Mutating a minibinder against a Lolium trehalose 6-phosphate phosphatase

The target is trehalose 6-phosphate phosphatase from Lolium, possibly a single domain of it: MFTHMLCPSMFVFSLKATECLEKALQGIGGIFVENNKFCVSVHFRNVDQKDWDLVEATVKTVLRDFPALRLDTGKMVWEFRSKEVFTKGDAVEYLFNHLLEDLKTDRSRVLAIHIGDDKTDEDAFKMLGEKGYGFGILVTTEPKPTRALYSLEDPSEVMEFLEKLVKWKEEEDGITELP

The starting binder has 70 residues: MKDYKIIFYSFNGDFLALVIWDPNSDKNKAYLIIFSKSLSDKIDKSIKEILKKLIKDYDPDYDYFYFDFR

Structure prediction before any mutation:
């Protein structure tokens, strides 16, 4: 598990929020608290229905200790989430910066390439271009507006791209230009 | 293929990330290649074949700095 000081507050608080929820909900049978780093979930499907209002009140009381988090509800679940939006662009930027730390290098020495096929990938394409970290590749059989720099039609073309990248890297070590 | 270090990342099952980095080159440039989950499921066999070409002695049981952001 990674703690991230530069990410949405959920990364910073997820362990503490889990501990607080588990302590506060102690004694209510059927509770399951799940820490998913980006969301802490309180599942109450197996809780006796007479206790459901108590679960809700308890969760809301714990939330007061975490002003950077909001409370959402789903099917038989209460969720603590960051008030900040966290998109695929945010996730890719997090991975990029984490890689810089792991490799002990700087952004001029890393090229990010995000290959995606749906609308939610457009956030990553946009972020990469705006920050200058790299570029996106859209995989689609239909022409459509995109922030990706390139497009490919299907998974076999993705394979061809990767093979060309490997050959180019072998021949031109340190060169990052692509056709 | 040269001796590259491969680093894998997973982000709550939504991505497959591949890092290609040669720690022995004085140029030491890296590629961060990220596939959305829906696309990675379609090309999973192709990714494994690429990894075999990138790593001389690829071992799927070897820990190549795997991270899971759940």
């Amino acid at each position: 598990m990674f703690t991230h000081m530069l990410c949405p507050s959920m990364f910073v608080f997820s362990l503490k929020a889990t501990e607080c929820l588990e302590k506060a909900l102690q004694g209510i049978g059927g509770i399951f608290v799940e820490n998913n780093k980006f969301c802490v979930s309180v599942h109450f499907r197996n809780v006796d229905q007479k206790d459901w209002d108590l679960v809700e009140a308890t969760v809301k009381t714990v939330l007061r200790d975490f002003p950077a988090l909001r409370l959402d509800t789903g099917k038989m679940v209460w969720e603590f989430r960051s008030k900040e939006v966290f998109t695929k662009g945010d996730a890719v930027e997090y991975l990029f910066n984490h890689l810089l730390e792991d490799l002990k290098t700087d952004r001029s020495r890393v090229l990010a390439i995000h290959i995606g096929d749906d609308k939610t990938d457009e956030d990553a394409f946009k972020m990469l271009g705006e920050k200058g970290y790299g570029f996106g590749i859209l995989v689609t059989t239909e022409p459509k507006p995109t922030r990706a720099l390139y497009s490919l039609e299907d998974p076999s073309e993705v394979m061809e791209f990767l093979e060309k990248l490997v050959k180019w890297k072998e021949e031109e070590d340190g060169i990052t230009e692509l056709p | 293929m040269k001796d590259y270090k491969i680093i894998f990342y997973s982000f709550n099952g939504d991505f497959l990330a591949l890092v290609i980095w040669d720690p022995n080159s004085d140029k030491n440039k890296a590629y961060l290649i990220i596939f959305s989950k829906s696309l990675s499921d379609k090309i999973d066999k192709s990714i494994k074949e690429i990894l075999k070409k990138l790593i001389k002695d690829y071992d799927p049981d070897y820990d190549y700095f795997y991270f899971d952001f759940r």

The binder's third strand, residues 30 to 36, pairs through backbone hydrogen bonds with the target's Arg109 to Ile115. On one side, binder strands cover the target helix bearing Ala91, Val92, Leu95 and Leu99. On the other, the binder's second helix lies against the target's Met159, Leu162, Glu163 and Val166, while its first helix reaches Asp117. All structures and binding outcomes here are computed, and none is measured. Mutations are always in the binder, and each round is compared with the best design so far.

Round 1 makes Phe11Tyr, Lys29Leu and Ile33Leu. With these applied, binding is presumably maintained. Tyr11 keeps the target's Ala91 and adds Phe86, while Leu29 still rests on Arg109 and gains a backbone hydrogen bond to Lys169. In the third strand, Leu33 trades the target's Leu162 for Ile113 and Leu165, one hydrophobic contact for another. The starting design stays.

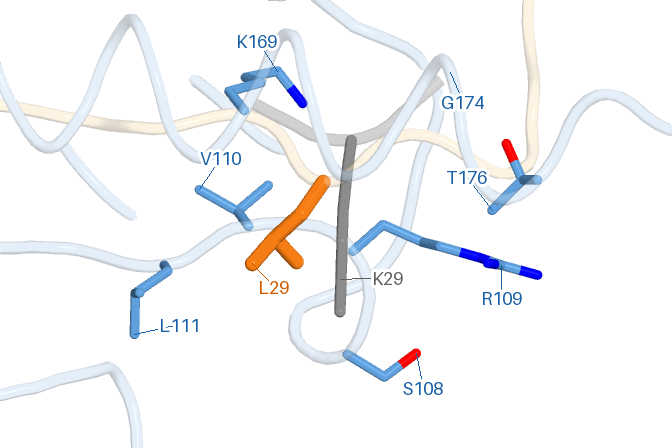
Lys29Leu near the target's Arg109 and Lys169, with the old side chain gray, the new one orange and target residues blue. These views use one predicted model apiece and draw its polar contacts as dashes; the text counts only contacts that most of the models share.

Round 2 brings Leu32Met, Ile43Phe and Ile50Arg. Introduced together, they are a predicted improvement for binding. Met32 covers the same target residues as leucine did, Leu95, Phe96, Leu99 and Ala112, and the loop residue Phe43 stays on Pro155. In the second helix, Arg50 gives up the target's Leu162 but keeps Met159 and forms a salt bridge with Glu163. Arginine's long stem and charged tip plausibly suit this hydrophobic and acidic border, though the pose shifts and no mutation is isolated. All three carry forward.

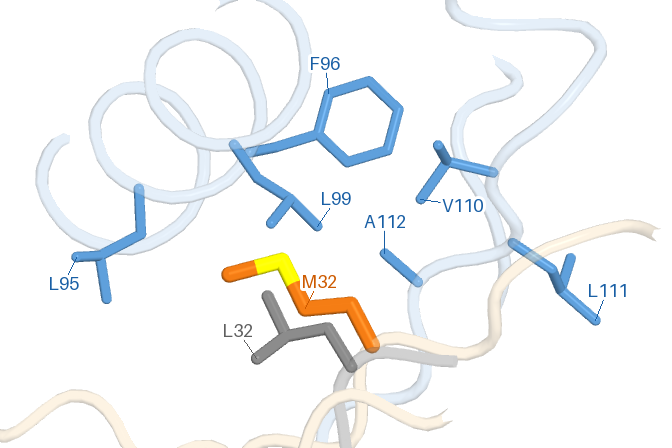
Leu32Met among the target's Leu95, Phe96, Leu99 and Ala112.

Round 3 makes Ile33Val, Ile34Val and Lys53Glu. Once this variant is adopted, the binder is expected to bind as before. The shorter Val33 loses the target's Leu165, and Val34 loses Val92 and His114 while keeping its strand pairing. Residue 53 has no stable contact by now, with either charge. The backbone bonds may make up for thinner packing. Nothing is kept.

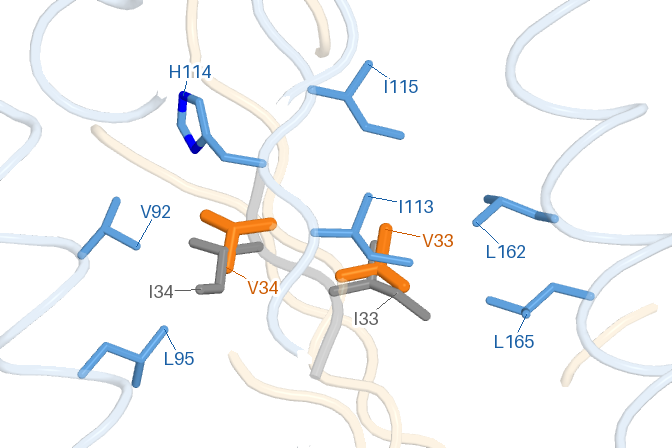
Ile34Val and Ile33Val beside the target's Val92, Ile113, His114, Ile115 and Leu165.

Round 4 makes Tyr9Gly, Ile20Trp, Ala30Tyr and Lys42Phe. With these applied, predicted binding is greatly reduced. Gly9, in the first strand, loses tyrosine's contact with the target's Leu99 and hydrogen bond to Asp102. Phe42 reaches the target's Pro155 but cannot keep the salt bridge with Asp117. Trp20 loses the target's Lys169, while Tyr30 adds Leu103. Lost polar bonds and added bulk could both contribute, and the set is dropped.

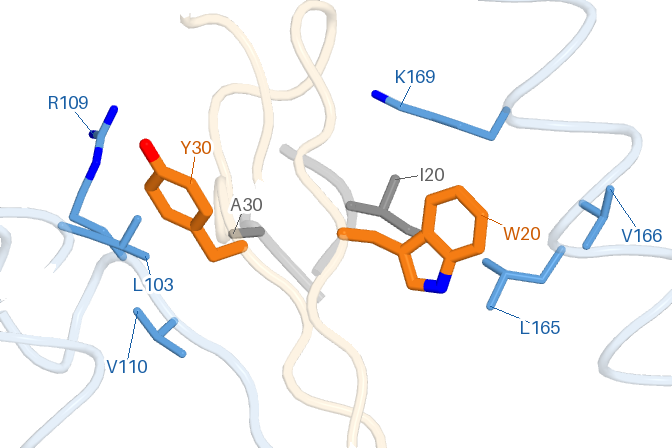
Ala30Tyr and Ile20Trp near the target's Leu103, Val110, Leu165 and Lys169.

Round 5 brings Ser38Gly, Leu39Tyr, Leu51Phe and Tyr58Trp. Introduced into this binder, they are a predicted setback. In the first helix, Gly38 loses hydrogen bonds to the target's Asp117 and Asp118, and Tyr39 leaves Ile115 for Val158. The binder's Ser36 loses its backbone pairing with the target's Ile115, suggesting that bulk nearby pries open the strand's end. In the second helix, Phe51 adds the target's Leu162, but Trp58 loses Val166 and the hydrogen bond to Glu170. None is kept.

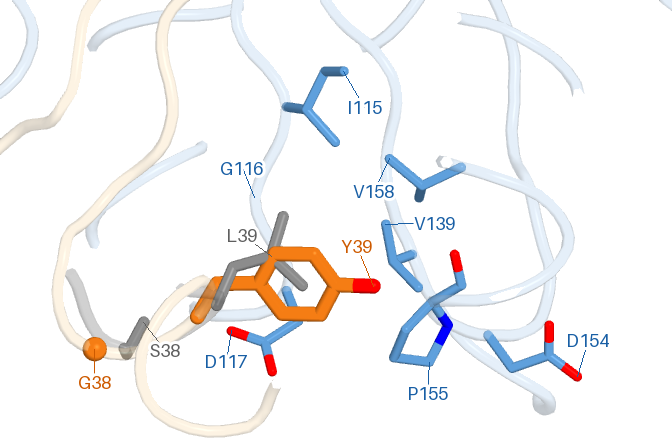
Leu39Tyr and Ser38Gly near the target's Ile115, Asp117, Val139 and Val158.

Round 6 makes Tyr4Lys, Asn12Tyr, Ser36Arg and Leu39His. Once these are adopted, the binder is expected to bind far more loosely. The complex cannot be modelled reliably, so new contacts are unknown. Beforehand, the loop residues Tyr4 and Asn12 made little or no contact, whereas Ser36 paired with the target's Ile115 and Leu39 sat against Ile115, Asp117 and Val139. Crowding at the strand's end is a reasonable guess. The set is dropped.

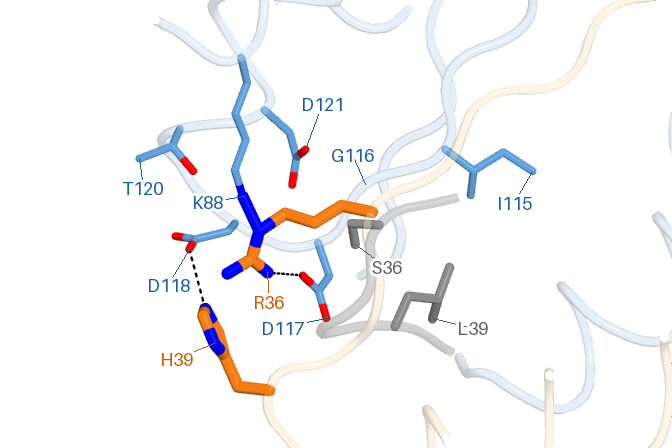
Ser36Arg and Leu39His with the target's Lys88, Ile115, Asp117 and Asp121.

Round 7 makes Phe15Leu, Tyr31Phe and Tyr58Gln. With these applied, binding is presumably unchanged. Leu15, in the second strand, keeps the target's Lys88 and Ala91 but loses Val92 and His114. Phe31 retains the target's Leu111, Leu165 and Lys169 and adds Leu178, so the ring seems sufficient there. Gln58 keeps the target's Val166 while losing Glu170. The round 2 design stays.

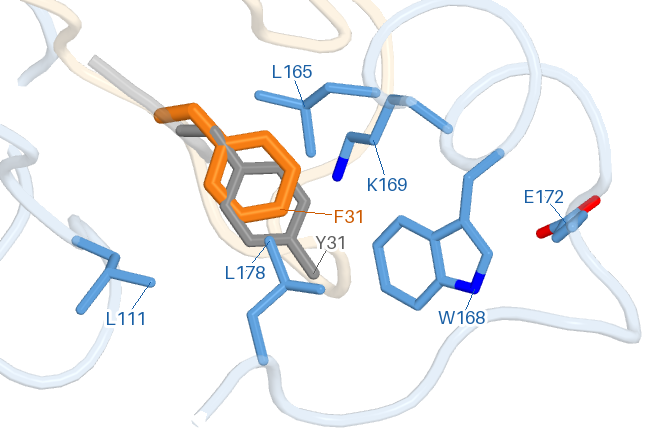
Tyr31Phe against the target's Leu111, Leu165, Lys169 and Leu178.

Round 8 brings Tyr4Arg, Phe15Asp, Met32Ile and Leu54Trp. Introduced together, they are a setback for modelled binding. Arg4 forms a salt bridge with the target's Asp173 but sits near the positive Lys169. Asp15 likewise pairs with the target's Lys88 but approaches the negative Asp121, and abandons Ala91, Val92 and His114. Ile32 trades the target's Leu95 for Val110, and Trp54 trades Met159 for Glu163. Repulsion and lost hydrophobic cover may outweigh the new salt bridges. All are dropped.

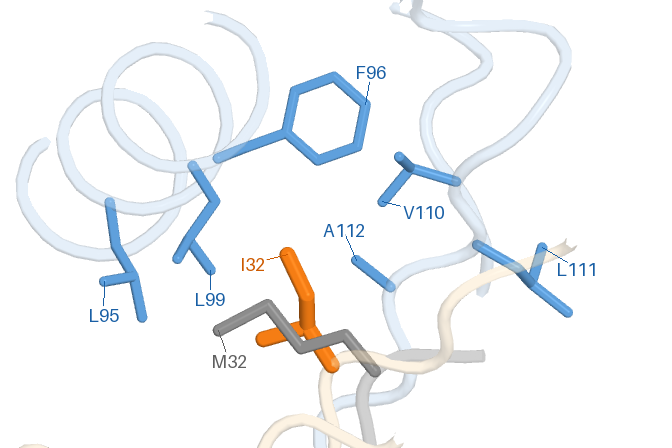
Met32Ile among the target's Leu95, Phe96, Leu99 and Val110.

Round 9 makes Ile33Val, Phe35Ile and Leu39Val. Once this variant is adopted, the binder is predicted to bind more tightly. Each side chain shrinks: Val33 loses the target's Leu165, Ile35 loses Leu162, and Val39 moves from Ile115 to Gly116 while keeping Asp117 and Val139. As the pose shifts, the binder's Ile34 gains a backbone hydrogen bond to the target's His114, and Ser36 gains hydrogen bonds to Lys88 and His114. Smaller residues may let the strand seat more closely. Ile33Val was also part of the neutral round 3, so it may need these partners or add little. All three carry forward.

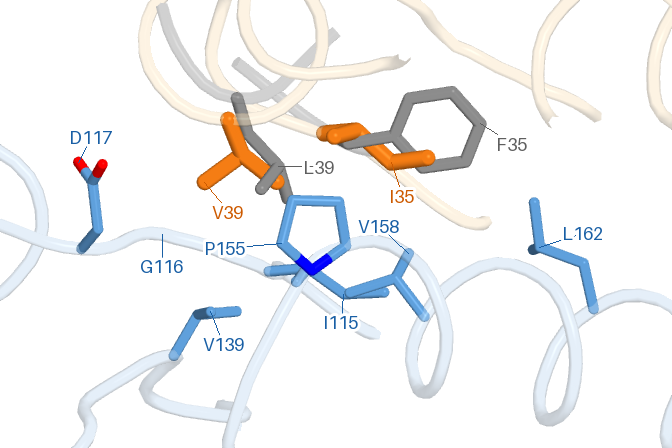
Leu39Val and Phe35Ile beside the target's Ile115, Gly116, Asp117, Val139 and Leu162.

Round 10 makes Phe11Ile, Asn12Leu and Ile47Asn. With these applied, predicted binding is maintained. Ile11 leaves the target's Pro67 and Ala91 for Leu95, while residue 12, previously free, now meets Phe13 and Ala91. In the second helix, Asn47 loses the target's Pro155 but keeps Met159 and hydrogen bonds to Ser156. The exchanges appear to balance, and none is kept.

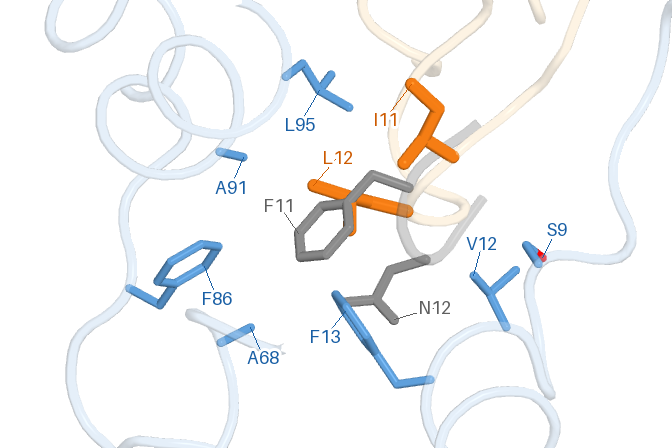
Asn12Leu and Phe11Ile near the target's Phe13, Ala91 and Leu95.

Round 11 brings Asp22Asn, Ile35Val, Leu54Ile and Phe67Tyr. Introduced into this binder, they are a neutral change for computed binding. The loop residue Asn22 gains a hydrogen bond to the target's Asp173, and Val35 still meets Ile115. Ile54 swaps the target's Leu162 and Val166 for Met159 and Glu163. Residue 67 has no lasting contact either way, and the binder's Ile34 loses its bond to the target's His114. The round 9 design stays.

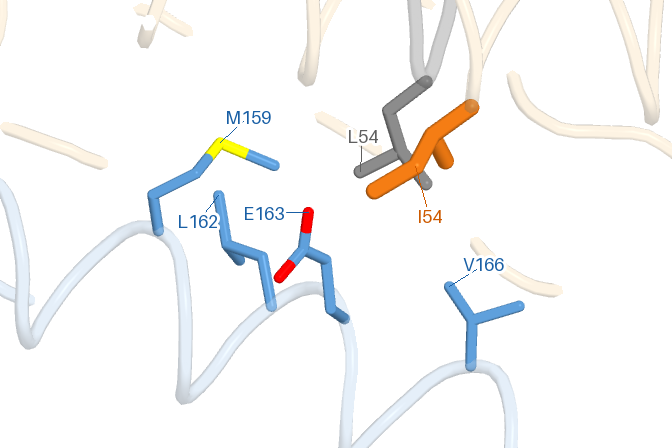
Leu54Ile facing the target's Met159, Leu162, Glu163 and Val166.

Round 12 makes Asp26Glu, Ser36Ala, Ile47Leu and Tyr66Phe. Once these are adopted, the binder is expected to bind as before. Glu26 keeps the backbone bond to the target's Arg109, Leu47 keeps Pro155, Ser156 and Met159, and residue 66 remains free. Ala36 loses hydrogen bonds to the target's Lys88, His114 and Asp121 but still pairs with Ile115. Small size may therefore matter more than the hydroxyl, which cautions against crediting round 9 to those bonds. Nothing is kept.

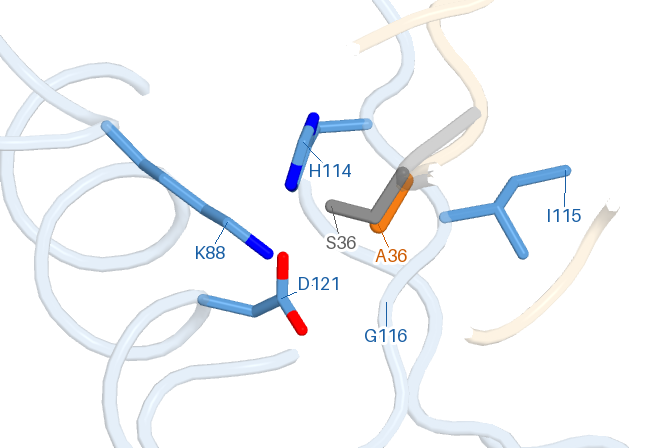
Ser36Ala beside the target's Lys88, His114, Ile115 and Asp121.

Round 13 makes Phe11Ile, Asn12Leu and Lys53Glu. With these applied, binding is presumably maintained. Ile11 again moves to the target's Leu95, but Leu12 now meets Phe38, a different partner from round 10, suggesting that this loop has no settled niche. Residue 53 stays out of contact. The set is dropped.

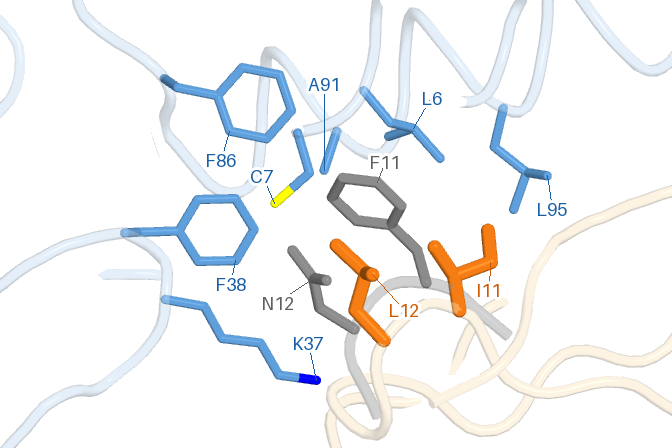
Asn12Leu and Phe11Ile near the target's Phe38, Ala91 and Leu95.

Round 14 brings Phe15Leu, Lys29Ile and Ile47Asn. Introduced together, they are a neutral change for predicted binding. Leu15 only grazes the target patch from Lys88 to His114 that phenylalanine covered. Ile29 adds the target's Val110 to its Arg109 contact, and Asn47 again exchanges Pro155 for a hydrogen bond to Ser156. Looser packing at 15 seems tolerable in this company. None is kept.

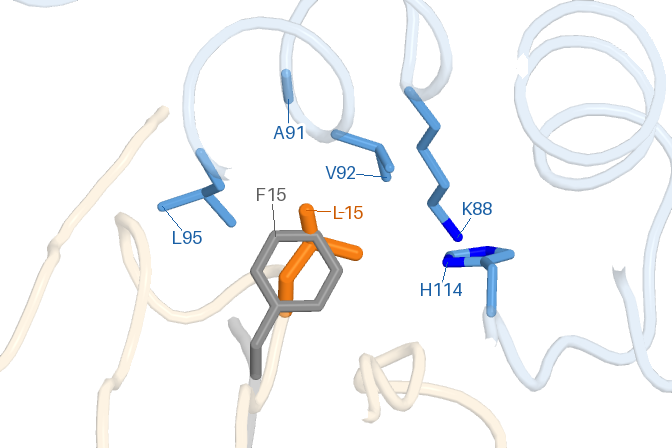
Phe15Leu over the target's Lys88, Ala91, Val92, Leu95 and His114.

Round 15 makes Ile20Met, Asp26Tyr, Ile34Leu and Phe67Val. Once this variant is adopted, the binder is modelled to bind as before. Met20 keeps the target's Leu165 and Val166 but loses Lys169. Tyr26 retains the backbone bond to the target's Arg109, which needs no particular side chain. Leu34 keeps its strand pairing and adds the target's Leu95 while losing the His114 bond, and residue 67 remains free. The best design so far stays.

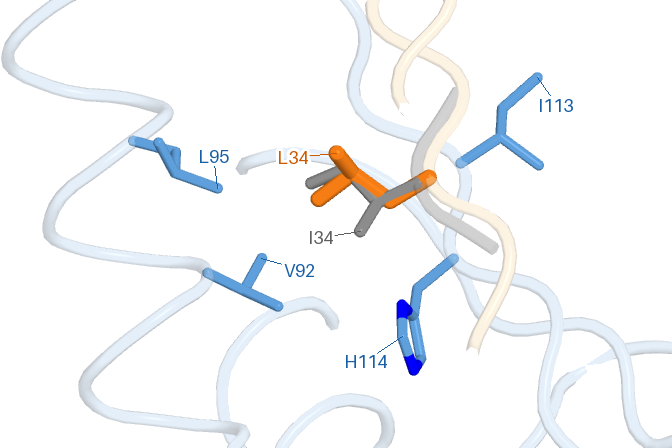
Ile34Leu beside the target's Val92, Leu95, Ile113 and His114.

Round 16 makes Tyr4Asn, Ser10Glu, Asp26Gln and Met32Thr. With these applied, predicted binding is enhanced. Asn4 replaces packing on the target's Lys169 and Glu170 with a hydrogen bond to Asp173, without the positive charge that arginine brought there. Residue 10 stays free, and Gln26 keeps the backbone bond to the target's Arg109. Thr32 loses the target's Leu95 and Phe96 but retains Leu99 and the strand pairing. Meanwhile the binder's Ile6, Phe15 and Val19 gain the target's Val166, Leu95 and Leu103, respectively. The contacts do not settle which mutation helps, and all four carry forward.

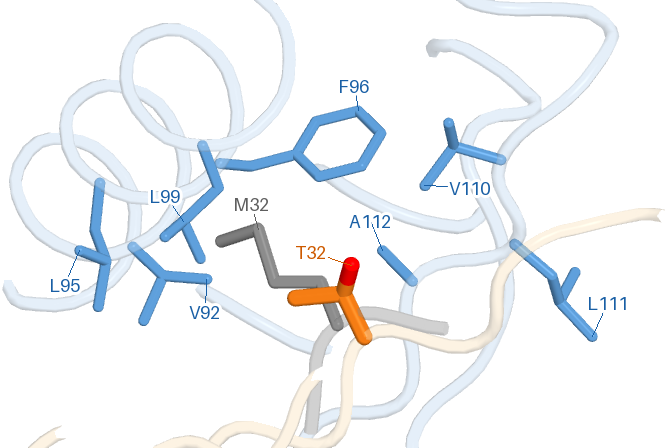
Met32Thr near the target's Leu95, Phe96, Leu99 and Leu111.

The round 16 design is the overall best, with a confidently modelled interface and much better predicted binding than the start. It carries Tyr4Asn, Ser10Glu, Asp26Gln, Leu32Thr, Ile33Val, Phe35Ile, Leu39Val, Ile43Phe and Ile50Arg.

Its sequence is: MKDNKIIFYEFNGDFLALVIWDPNSQKNKAYTVIISKSVSDKFDKSIKERLKKLIKDYDPDYDYFYFDFR

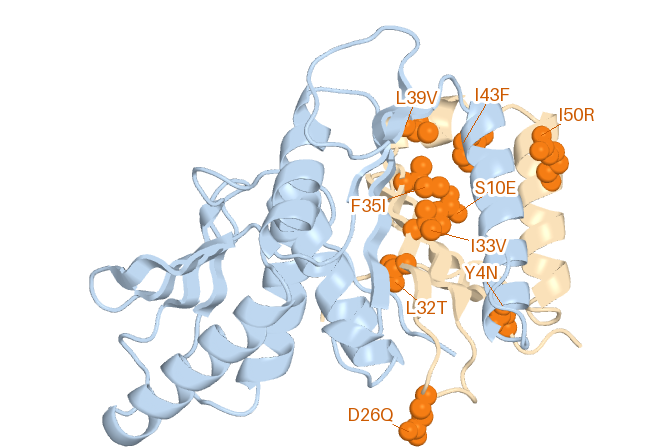
The final complex, with the target pale blue, the binder pale orange and side chains that differ from the start as orange spheres.

For this target, the predictions favor an unbroken pairing of binder residues 30 to 36 with the target's Arg109 to Ile115. They favor compact hydrophobic side chains at binder positions 33, 35 and 39, a small residue at 36, and threonine at 32 in the final combination. On the flanks, they favor a ring at binder position 31 and hydrophobic residues at 15, 19, 20, 34, 43 and 54, covering the target's helices from Ala91 to Leu103 and Pro155 to Val166. At the rim, the favored design pairs its Arg50 with the target's Glu163, Ser38 and Lys42 with Asp117, and Asn4 with Asp173. Binder positions 26, 29, 47 and 53 appear tolerant.

The predictions disfavor sets that put bulk at binder positions 36 or 39, glycine at 9 or 38, or a charge beside a like charge on the target, as at 4 and 15. Every round changes several residues, so these preferences are inferred from combinations.